The target is an adhesin from *Neisseria*, and the sequence shown may be a single domain of it.

Target: MIAACATHIPASGFYADESYAKRSEGYDWVGIDIAQIDREHYRVTVNSRSDTNRPTCSGNFTARVVGRDTLQVDSEQGPFQLVFGKDSLTIDSEEDDRILYYFCRGGASLIGEYHKFR

Starting nanobody, the first reference (numbered sequentially along the chain shown, not by an antibody scheme): QVQLVESGGRLVQTGGSLRLSCAASGDLSSISRYGWFRQAPGKEREFVAAINLIKGKTYYADSVAGRFTISRDNAKNTVALQMNSLKPEDTAIYYCAAQLRGLAGPSAYYWGQGTQVTVSS

This is the structural model for those sequences.
Amino acid sequence: MIAACATHIPASGFYADESYAKRSEGYDWVGIDIAQIDREHYRVTVNSRSDTNRPTCSGNFTARVVGRDTLQVDSEQGPFQLVFGKDSLTIDSEEDDRILYYFCRGGASLIGEYHKFR
Amino acid sequence: QVQLVESGGRLVQTGGSLRLSCAASGDLSSISRYGWFRQAPGKEREFVAAINLIKGKTYYADSVAGRFTISRDNAKNTVALQMNSLKPEDTAIYYCAAQLRGLAGPSAYYWGQGTQVTVSS
């Protein structure tokens, strides 16, 4: 059922918060890898600083295309969306902000705008 | 930059009530969410409540739903947490937080210093 029209979602990419550029200085960061599986599905992987035993945020999801610029993850905690812009990726949940705190520790969340690095 | 200063934490008895306040100052124009988080000794900081300024909605952890209320006084740039029917399990340092619009990850959050709430049996 997903549209036959071309999407504005790259086939692959890595998007991260502003601290990623300073990762060699020890800043904590969160990054989002996307990789297209098929016409309607993407693998979405949440990474964070990997030099600790307990990353700030983590997750591995299958997302489905729900619009030209939008992926939806139907997680066990509830649905959330990845909305793509020019060199950016915004994670939010129309349903419930609480969903996005479950994948992070220490009060962090997945909510916000990530910028393309690759 | 944003500064957040919590106040109101104290010792209260089980079943009591307490109101926490968070004064926000600095450049508040980019804030999209305010929240309250808490950290008990030996535990990770956990979500308590949030107010989403963009959607106009409030959210609560299941453990506090129906007992706690987050509210905002826009004129005074304060965020409050009204805590009713307090239990010993609510004992923690409570932190006020603000998330900036258009950012993500740890750098998108500003945190207050915390205020101690102790609920005695």

The structures and the changes in binding described here are a computational model's predictions; none of them was observed in an experiment.

## Variant 1: Y59→R

Y59→R was predicted to yield a binder that gripped the target less firmly than the reference. Position 59 lies in CDR2, the second binding loop, where the tyrosine rested against the target's D96, D97 and R98. The arginine formed salt bridges with D96 and D97 and a hydrogen bond to the backbone of E95, but it also brought its positive charge close to the target's R98. Elsewhere, the binder's R45 lost its hydrogen bond to the backbone of G106, and K55 lost its salt bridge with D97. The new charge pairs apparently did not make up for the lost aromatic ring. The reference was unchanged.

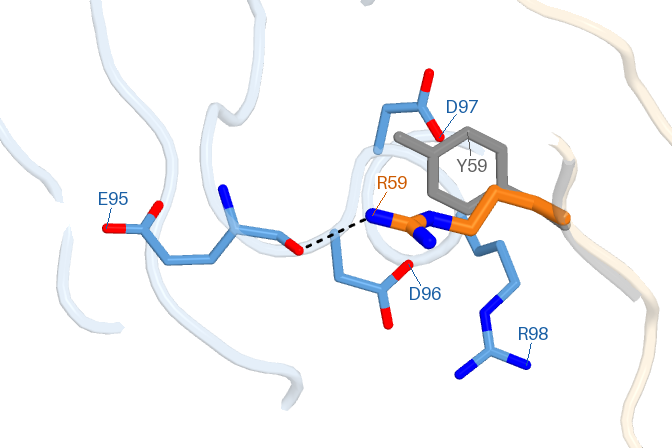
Close-up of Y59→R, with the old side chain in gray, the new one in orange and the target's E95, D96, D97 and R98 in blue. These views use one predicted model apiece and draw its polar contacts as dashes; the discussion ignores those that don't recur across predictions.

## Variant 2: K55→Y

The K55→Y variant was compared with the reference, and its predicted binding was worse. K55, also in CDR2, made salt bridges with the target's D92 and D97 and a hydrogen bond to the backbone of S93. Tyrosine kept none of these and lay against E94 instead. The likely reason is charge: this patch of the target is rich in acids, and a neutral ring cannot pair with them as lysine does. K55 stayed.

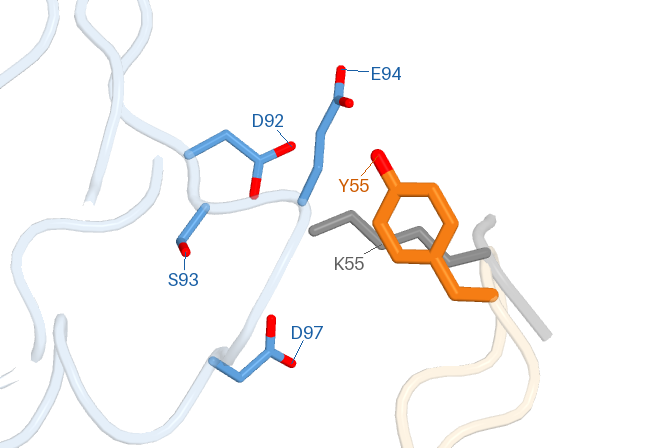
Close-up of K55→Y, with the target's D92, S93, E94 and D97.

## Variant 3: A104→P

A proline for an alanine in CDR3, the third binding loop: A104→P in the binder was predicted to weaken binding greatly. In the reference, A104 sat snugly against the target's G112, E113 and Y114. The model could not place the proline variant reliably, so there are no new contacts to compare. Proline restricts the backbone more than alanine does, which may have kept the loop from taking the shape it needed. The reference still carried A104.

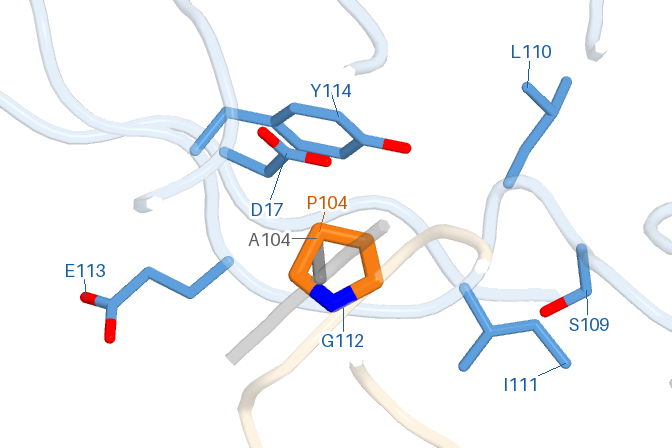
Close-up of A104→P, with the target's D17, S109, L110, I111, G112, E113 and Y114.

## Variant 4: L103→W

L103→W was expected to give a binder with a weaker hold on the target than the reference had. L103, next to A104 in CDR3, touched the target's E18 with its side chain and shared a backbone-to-backbone hydrogen bond with E113. Tryptophan still reached E18, but the hydrogen bond with E113 was gone. Its broad, rigid ring system may have pushed the loop slightly out of place. Leucine was retained.

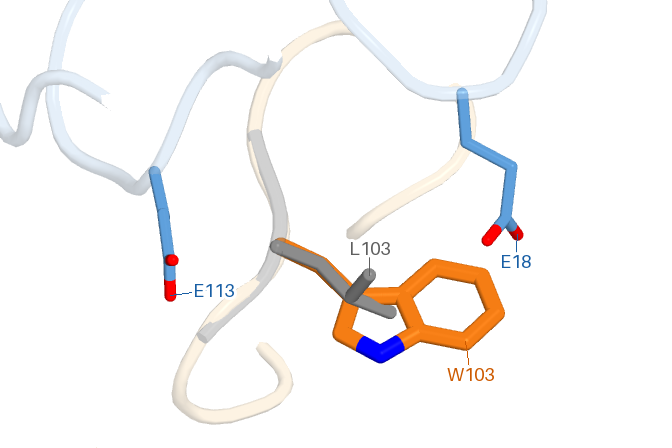
Close-up of L103→W, with the target's E18 and E113.

## Variant 5: Y59→K and G102→E

The variant combining Y59→K with G102→E was set against the reference, and its binding was predicted to be far worse. Y59 was the CDR2 residue lying on D96, D97 and R98, while G102, in CDR3, only grazed the target's E113. Neither new side chain could be placed with confidence, so the contacts explain little. The glutamate would have put a negative charge near the acidic E113, which is one plausible problem, but the two substitutions were made together and their shares cannot be separated. Neither was carried forward.

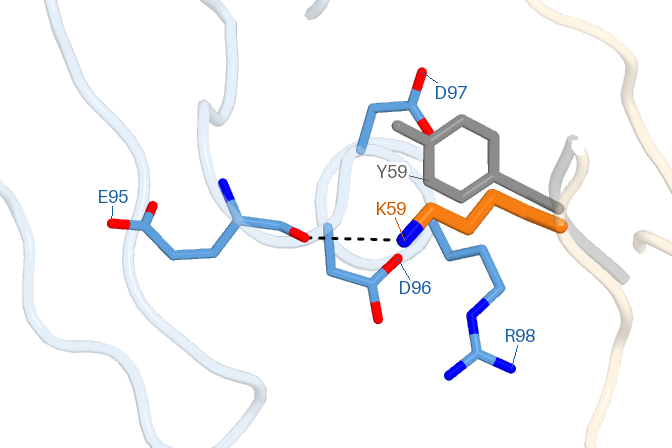
Close-up of Y59→K, with the target's E95, D96, D97 and R98.

## Variant 6: Y59→E

An acid in place of an aromatic residue: Y59→E in the binder was predicted to weaken binding. The glutamate stayed against the target's R98 and formed a salt bridge with it, but its negative charge also came close to D96 and D97. Elsewhere, R45 gained a backbone-to-backbone hydrogen bond with G107, while R33 lost its salt bridge with D92. Repulsion from the two aspartates probably offset the attraction to R98. Y59 remained in the reference.

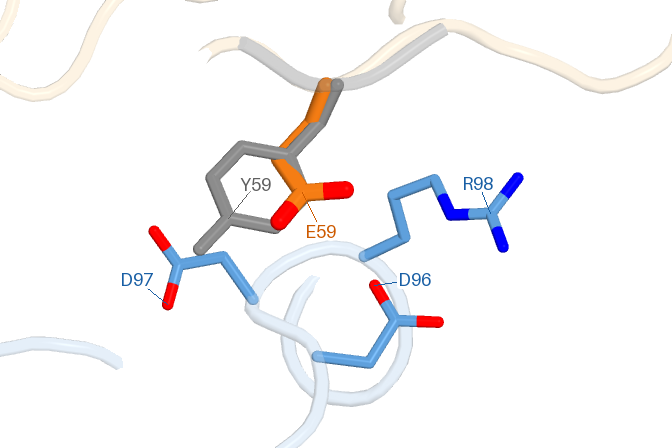
Close-up of Y59→E, with the target's D96, D97 and R98.

## Variant 7: S107→H

S107→H was predicted to yield a binder that gripped the target about as firmly as the reference. S107, in CDR3, lay at the edge of the contact, just brushing the target's E18 and S19. Histidine turned to Y27 instead. Around it, P106 gained contact with W29 and Y109 gained a hydrogen bond to Y101, while L103 lost its contact with E18. These gains and losses may simply have balanced. With no clear advantage, the substitution was not adopted.

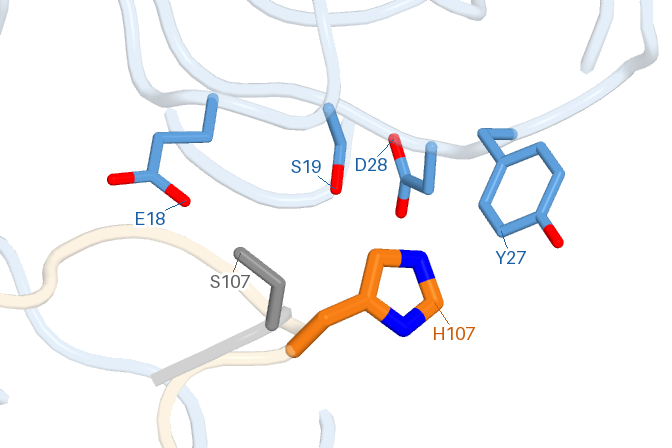
Close-up of S107→H, with the target's E18, S19, Y27 and D28.

## Variant 8: Y59→L

The Y59→L variant was measured against the reference in the model, and its binding was judged worse. Leucine is greasy but not aromatic, and it kept contact only with the target's D97, losing D96 and R98. Two gains appeared elsewhere: a backbone-to-backbone hydrogen bond between R45 and G107, and a hydrogen bond between S107 and S19. They evidently did not compensate. A likely reason is that leucine is too small to cover the surface the tyrosine ring had covered. Y59 was kept.

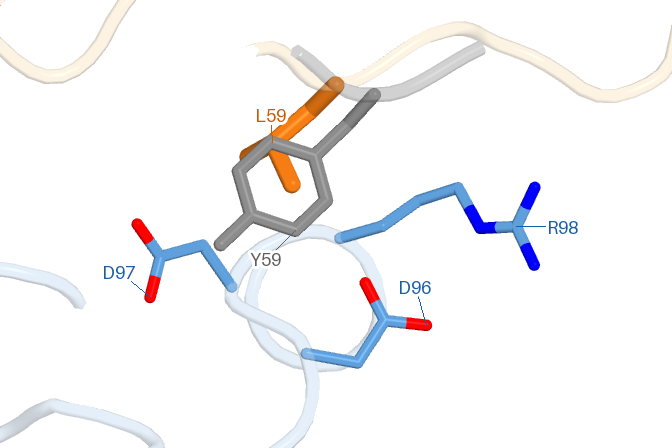
Close-up of Y59→L, with the target's D96, D97 and R98.

## Variant 9: Y59→E and P106→V

A pair of substitutions in CDR2 and CDR3: Y59→E with P106→V in the binder was predicted to weaken binding greatly. As before, E59 formed a salt bridge with the target's R98 while sitting close to the like-charged D96. V106 still touched D28, as P106 had. Y59→E alone had been predicted to be worse, though not by this much, against the same reference. That suggests P106→V added harm, even though its contacts do not show how. The reference kept both original residues.

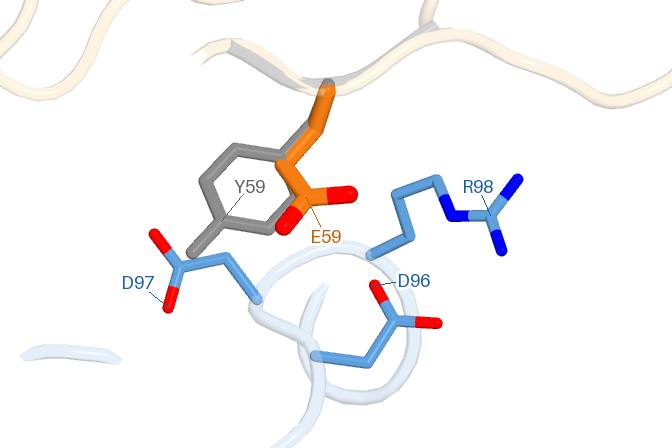
Close-up of Y59→E, with the target's D96, D97 and R98.

## Variant 10: R33→E and A104→R

Together, R33→E and A104→R were predicted to yield a binder that gripped the target far less firmly than the reference. R33, in CDR1, the first binding loop, formed salt bridges with the target's D92 and D97 and rested on I111. A104 was the small CDR3 residue against G112, E113 and Y114. The model gave no reliable placement for either replacement. A negative charge facing two aspartates and a long side chain in alanine's place are both plausible faults, but this variant cannot separate them. Both substitutions were dropped.

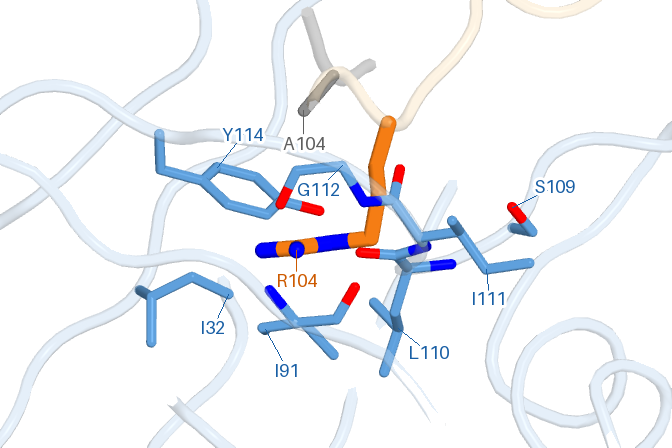
Close-up of A104→R, laid onto the earlier design's pose, with the target's I32, I91, S109, L110, I111, G112 and Y114.

## Variant 11: Y109→L

The Y109→L variant was weighed against the reference, and its predicted binding was better. Y109, near the end of CDR3, had made a hydrogen bond to the target's S109. Leucine gave that up and only skimmed G107 and A108, so the contacts do not explain the gain. One possibility is that a smaller, nonpolar side chain suited this spot better because it needed no polar partner. L109 was carried into the new reference.

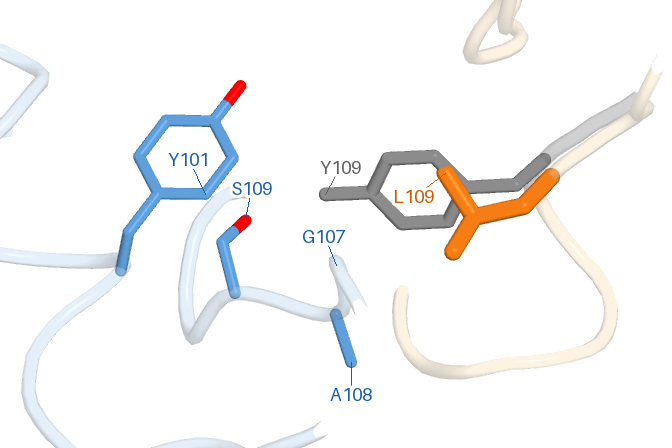
Close-up of Y109→L, with the target's Y101, G107, A108 and S109.

## Variant 12: A50→T

A slightly larger side chain in CDR2: A50→T in the binder was predicted to strengthen binding to the target. A50 had come near the target's Y101 without making much contact. Threonine, a little bulkier, settled against that ring. The modest added size probably filled space that alanine had left open. The reference now carried T50 as well as L109.

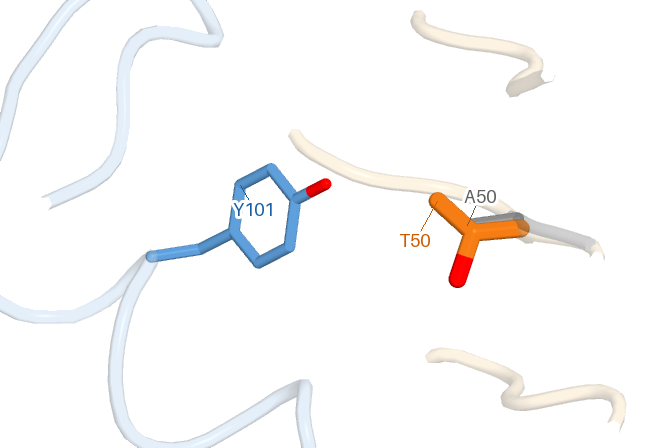
Close-up of A50→T, with the target's Y101.

## Variant 13: A104→T

A104→T was predicted to yield a binder with a far weaker grip than the reference. On its own contacts the threonine looked promising: it touched the target's D17, G112 and Y114 and made a hydrogen bond to the backbone of I111, and P106 gained contact with T56. But the contact with E113 disappeared, R45 lost its hydrogen bond to the backbone of G106, and L103 lost its backbone-to-backbone hydrogen bond with E113. Even this small increase in size may have disturbed the close fit around position 104. Alanine stayed.

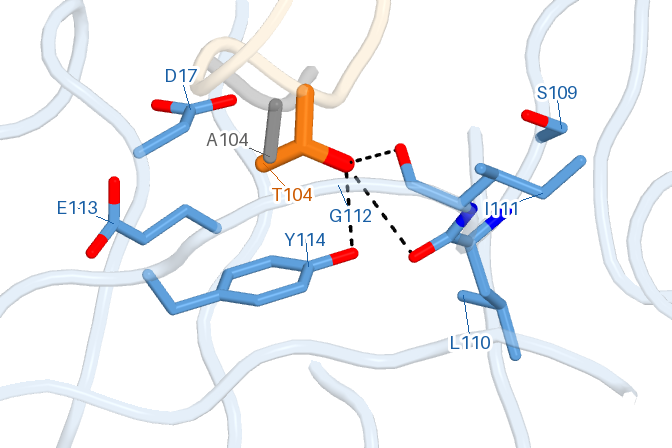
Close-up of A104→T, with the target's D17, S109, L110, I111, G112, E113 and Y114.

## Variant 14: R33→I and L103→R

The variant joining R33→I with L103→R was compared with the reference, and its binding was predicted to be better. I33 gave up the salt bridges with the target's D92 and D97 but still rested on I111. R103 kept leucine's contacts with E18 and E113 and added a salt bridge with E18. Nearby, P106 gained contact with W29, and L109 with A108. The opposite charges of R103 and E18 offer a ready explanation, but with two substitutions made at once, neither could be given the credit. Both entered the reference, alongside T50 and L109.

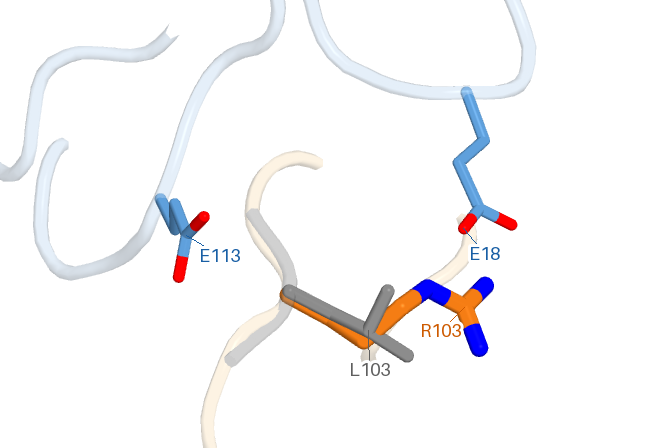
Close-up of L103→R, with the target's E18 and E113.

## Variant 15: R103→L

A return to the original leucine: R103→L in the binder was predicted to leave binding about as it was. The side chain lost its contact and salt bridge with the target's E18, while the backbone-to-backbone hydrogen bond with E113 remained. The salt bridge at this position therefore seemed to be worth little, which suggests that most of the previous gain came from I33. R103 stayed in the reference.

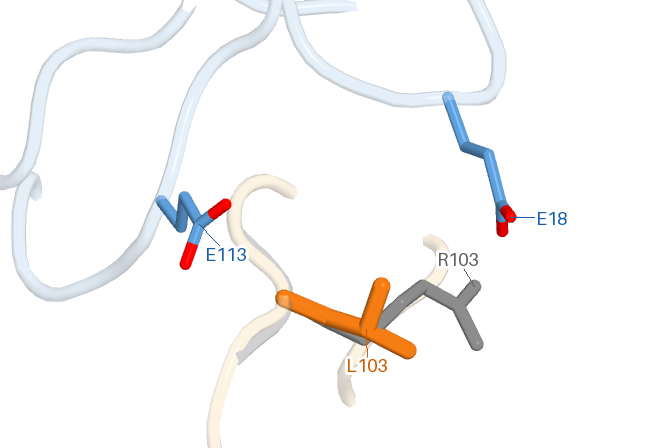
Close-up of R103→L, with the target's E18 and E113.

## Variant 16: I33→R and G105→S

I33→R together with G105→S was predicted to yield a binder that held the target less firmly than the reference. R33 regained its salt bridges with the target's D92 and D97 and still touched I111. S105, in CDR3, made a hydrogen bond to the backbone of S109, where glycine had only skirted D17 and V30. A104 gained a backbone-to-backbone hydrogen bond with E113, and P106 gained contacts with D17 and V30, but R103 lost its own backbone hydrogen bond with E113. K55 already served both aspartates, so a second positive charge may have added little. The part played by G105→S remained unknown. I33 and G105 were kept.

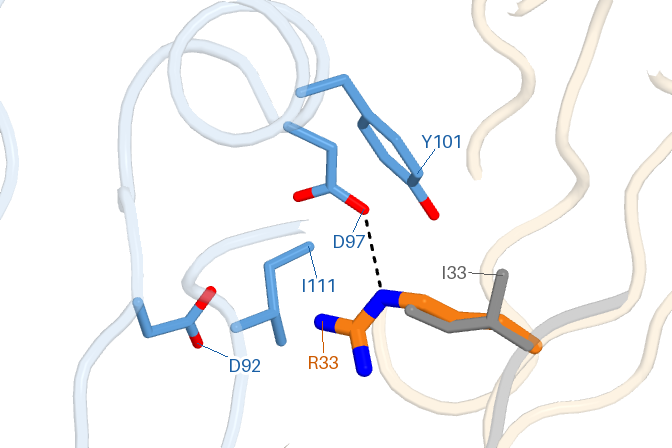
Close-up of I33→R, with the target's D92, D97, Y101 and I111.

## Variant 17: Y59→F

The Y59→F variant was tested in the model against the reference, and its binding was judged about equivalent. Phenylalanine is tyrosine without the hydroxyl group, and it kept all three contacts, with the target's D96, D97 and R98. K55 also gained contact with D97. The comparison suggests that the ring, not the hydroxyl, did the work at this position. Y59 remained in the reference.

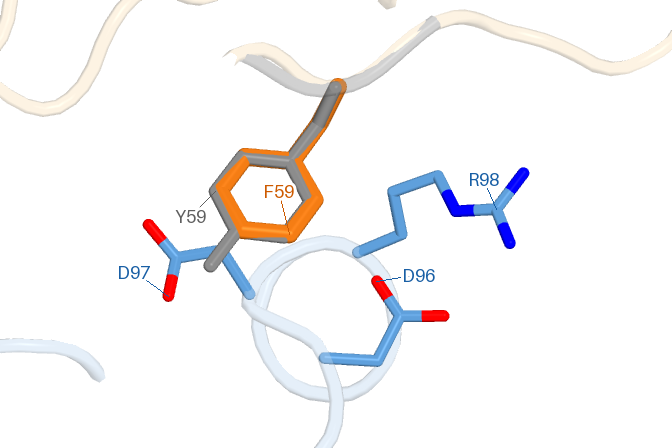
Close-up of Y59→F, with the target's D96, D97 and R98.

## Variant 18: G102→V

A nonpolar side chain where there had been none: G102→V in the binder was predicted to leave binding about the same. Valine reached the target's E113 and H115. R45 and R101 gained backbone-to-backbone hydrogen bonds, with G107 and E113 respectively, and R103 moved onto D17. In exchange, R103 lost its contact and salt bridge with E18, and A104 lost its contact with G112. The new contacts were probably offset by those lost. Glycine was kept.

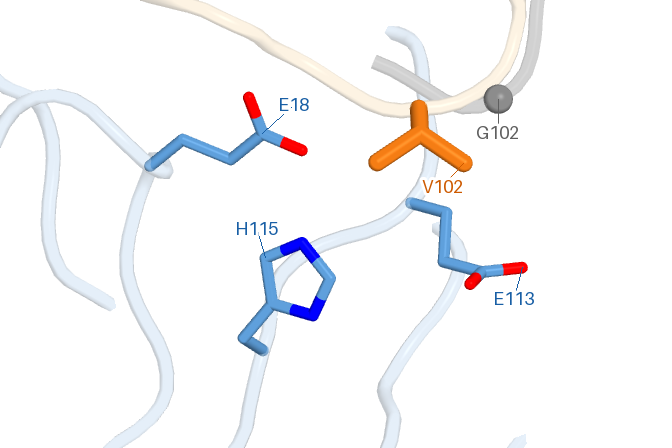
Close-up of G102→V, with the target's E18, E113 and H115.

## The final design

The best design overall was the reference set by variant 14, carrying R33→I, A50→T, L103→R and Y109→L. It was predicted to bind far better than the starting nanobody.

Final design: QVQLVESGGRLVQTGGSLRLSCAASGDLSSISIYGWFRQAPGKEREFVATINLIKGKTYYADSVAGRFTISRDNAKNTVALQMNSLKPEDTAIYYCAAQLRGRAGPSALYWGQGTQVTVSS

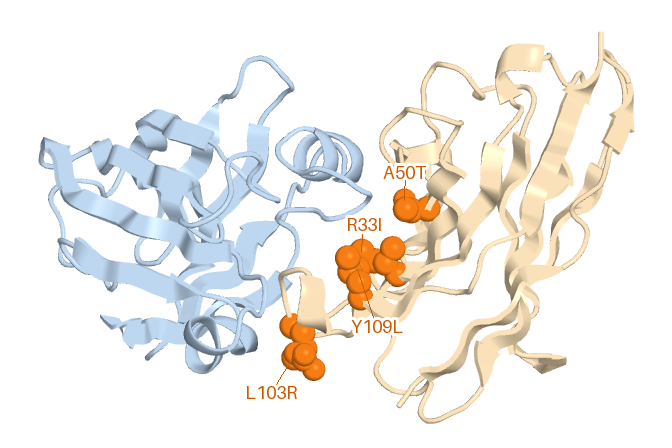
The whole final complex, with the target in pale blue, the binder in pale orange and the side chains that differ from the start as orange spheres.

## What this target wants from a binder

The predictions favored matching each part of the surface with its own kind of side chain. Facing the target's acidic D92 and D97, position 55 called for a positive charge, and lysine outdid tyrosine. Beside it, position 59 wanted an aromatic ring over D96, D97 and R98: tyrosine and phenylalanine were equivalent, while arginine, glutamate and leucine all fell short.

Position 33 seemed to prefer a nonpolar side chain against I111. Isoleucine was favored over arginine despite the lost salt bridges, although a second substitution clouded each direct comparison. At position 50, threonine's small extra bulk against Y101 helped, and at 109 leucine was better than tyrosine for reasons the contacts leave unclear.

Position 104 was the least forgiving. Alanine fit, proline and threonine were each far worse, and arginine failed in a pair. Position 103 accepted leucine or arginine but not tryptophan. Positions 102 and 107 were more tolerant, taking valine and histidine without clear change, though glutamate at 102 appeared in a variant that fared badly. Proline at 106 is probably worth keeping.

Several framework contacts were never varied, so their value is untested: E44 with R54 and R105, D62 with R98, and F37 and F47 against Y101.

The predictions advise against adding bulk at 104, giving up the ring at 59 or the positive charge at 55, and assuming that a new salt bridge will pay for the contacts it displaces.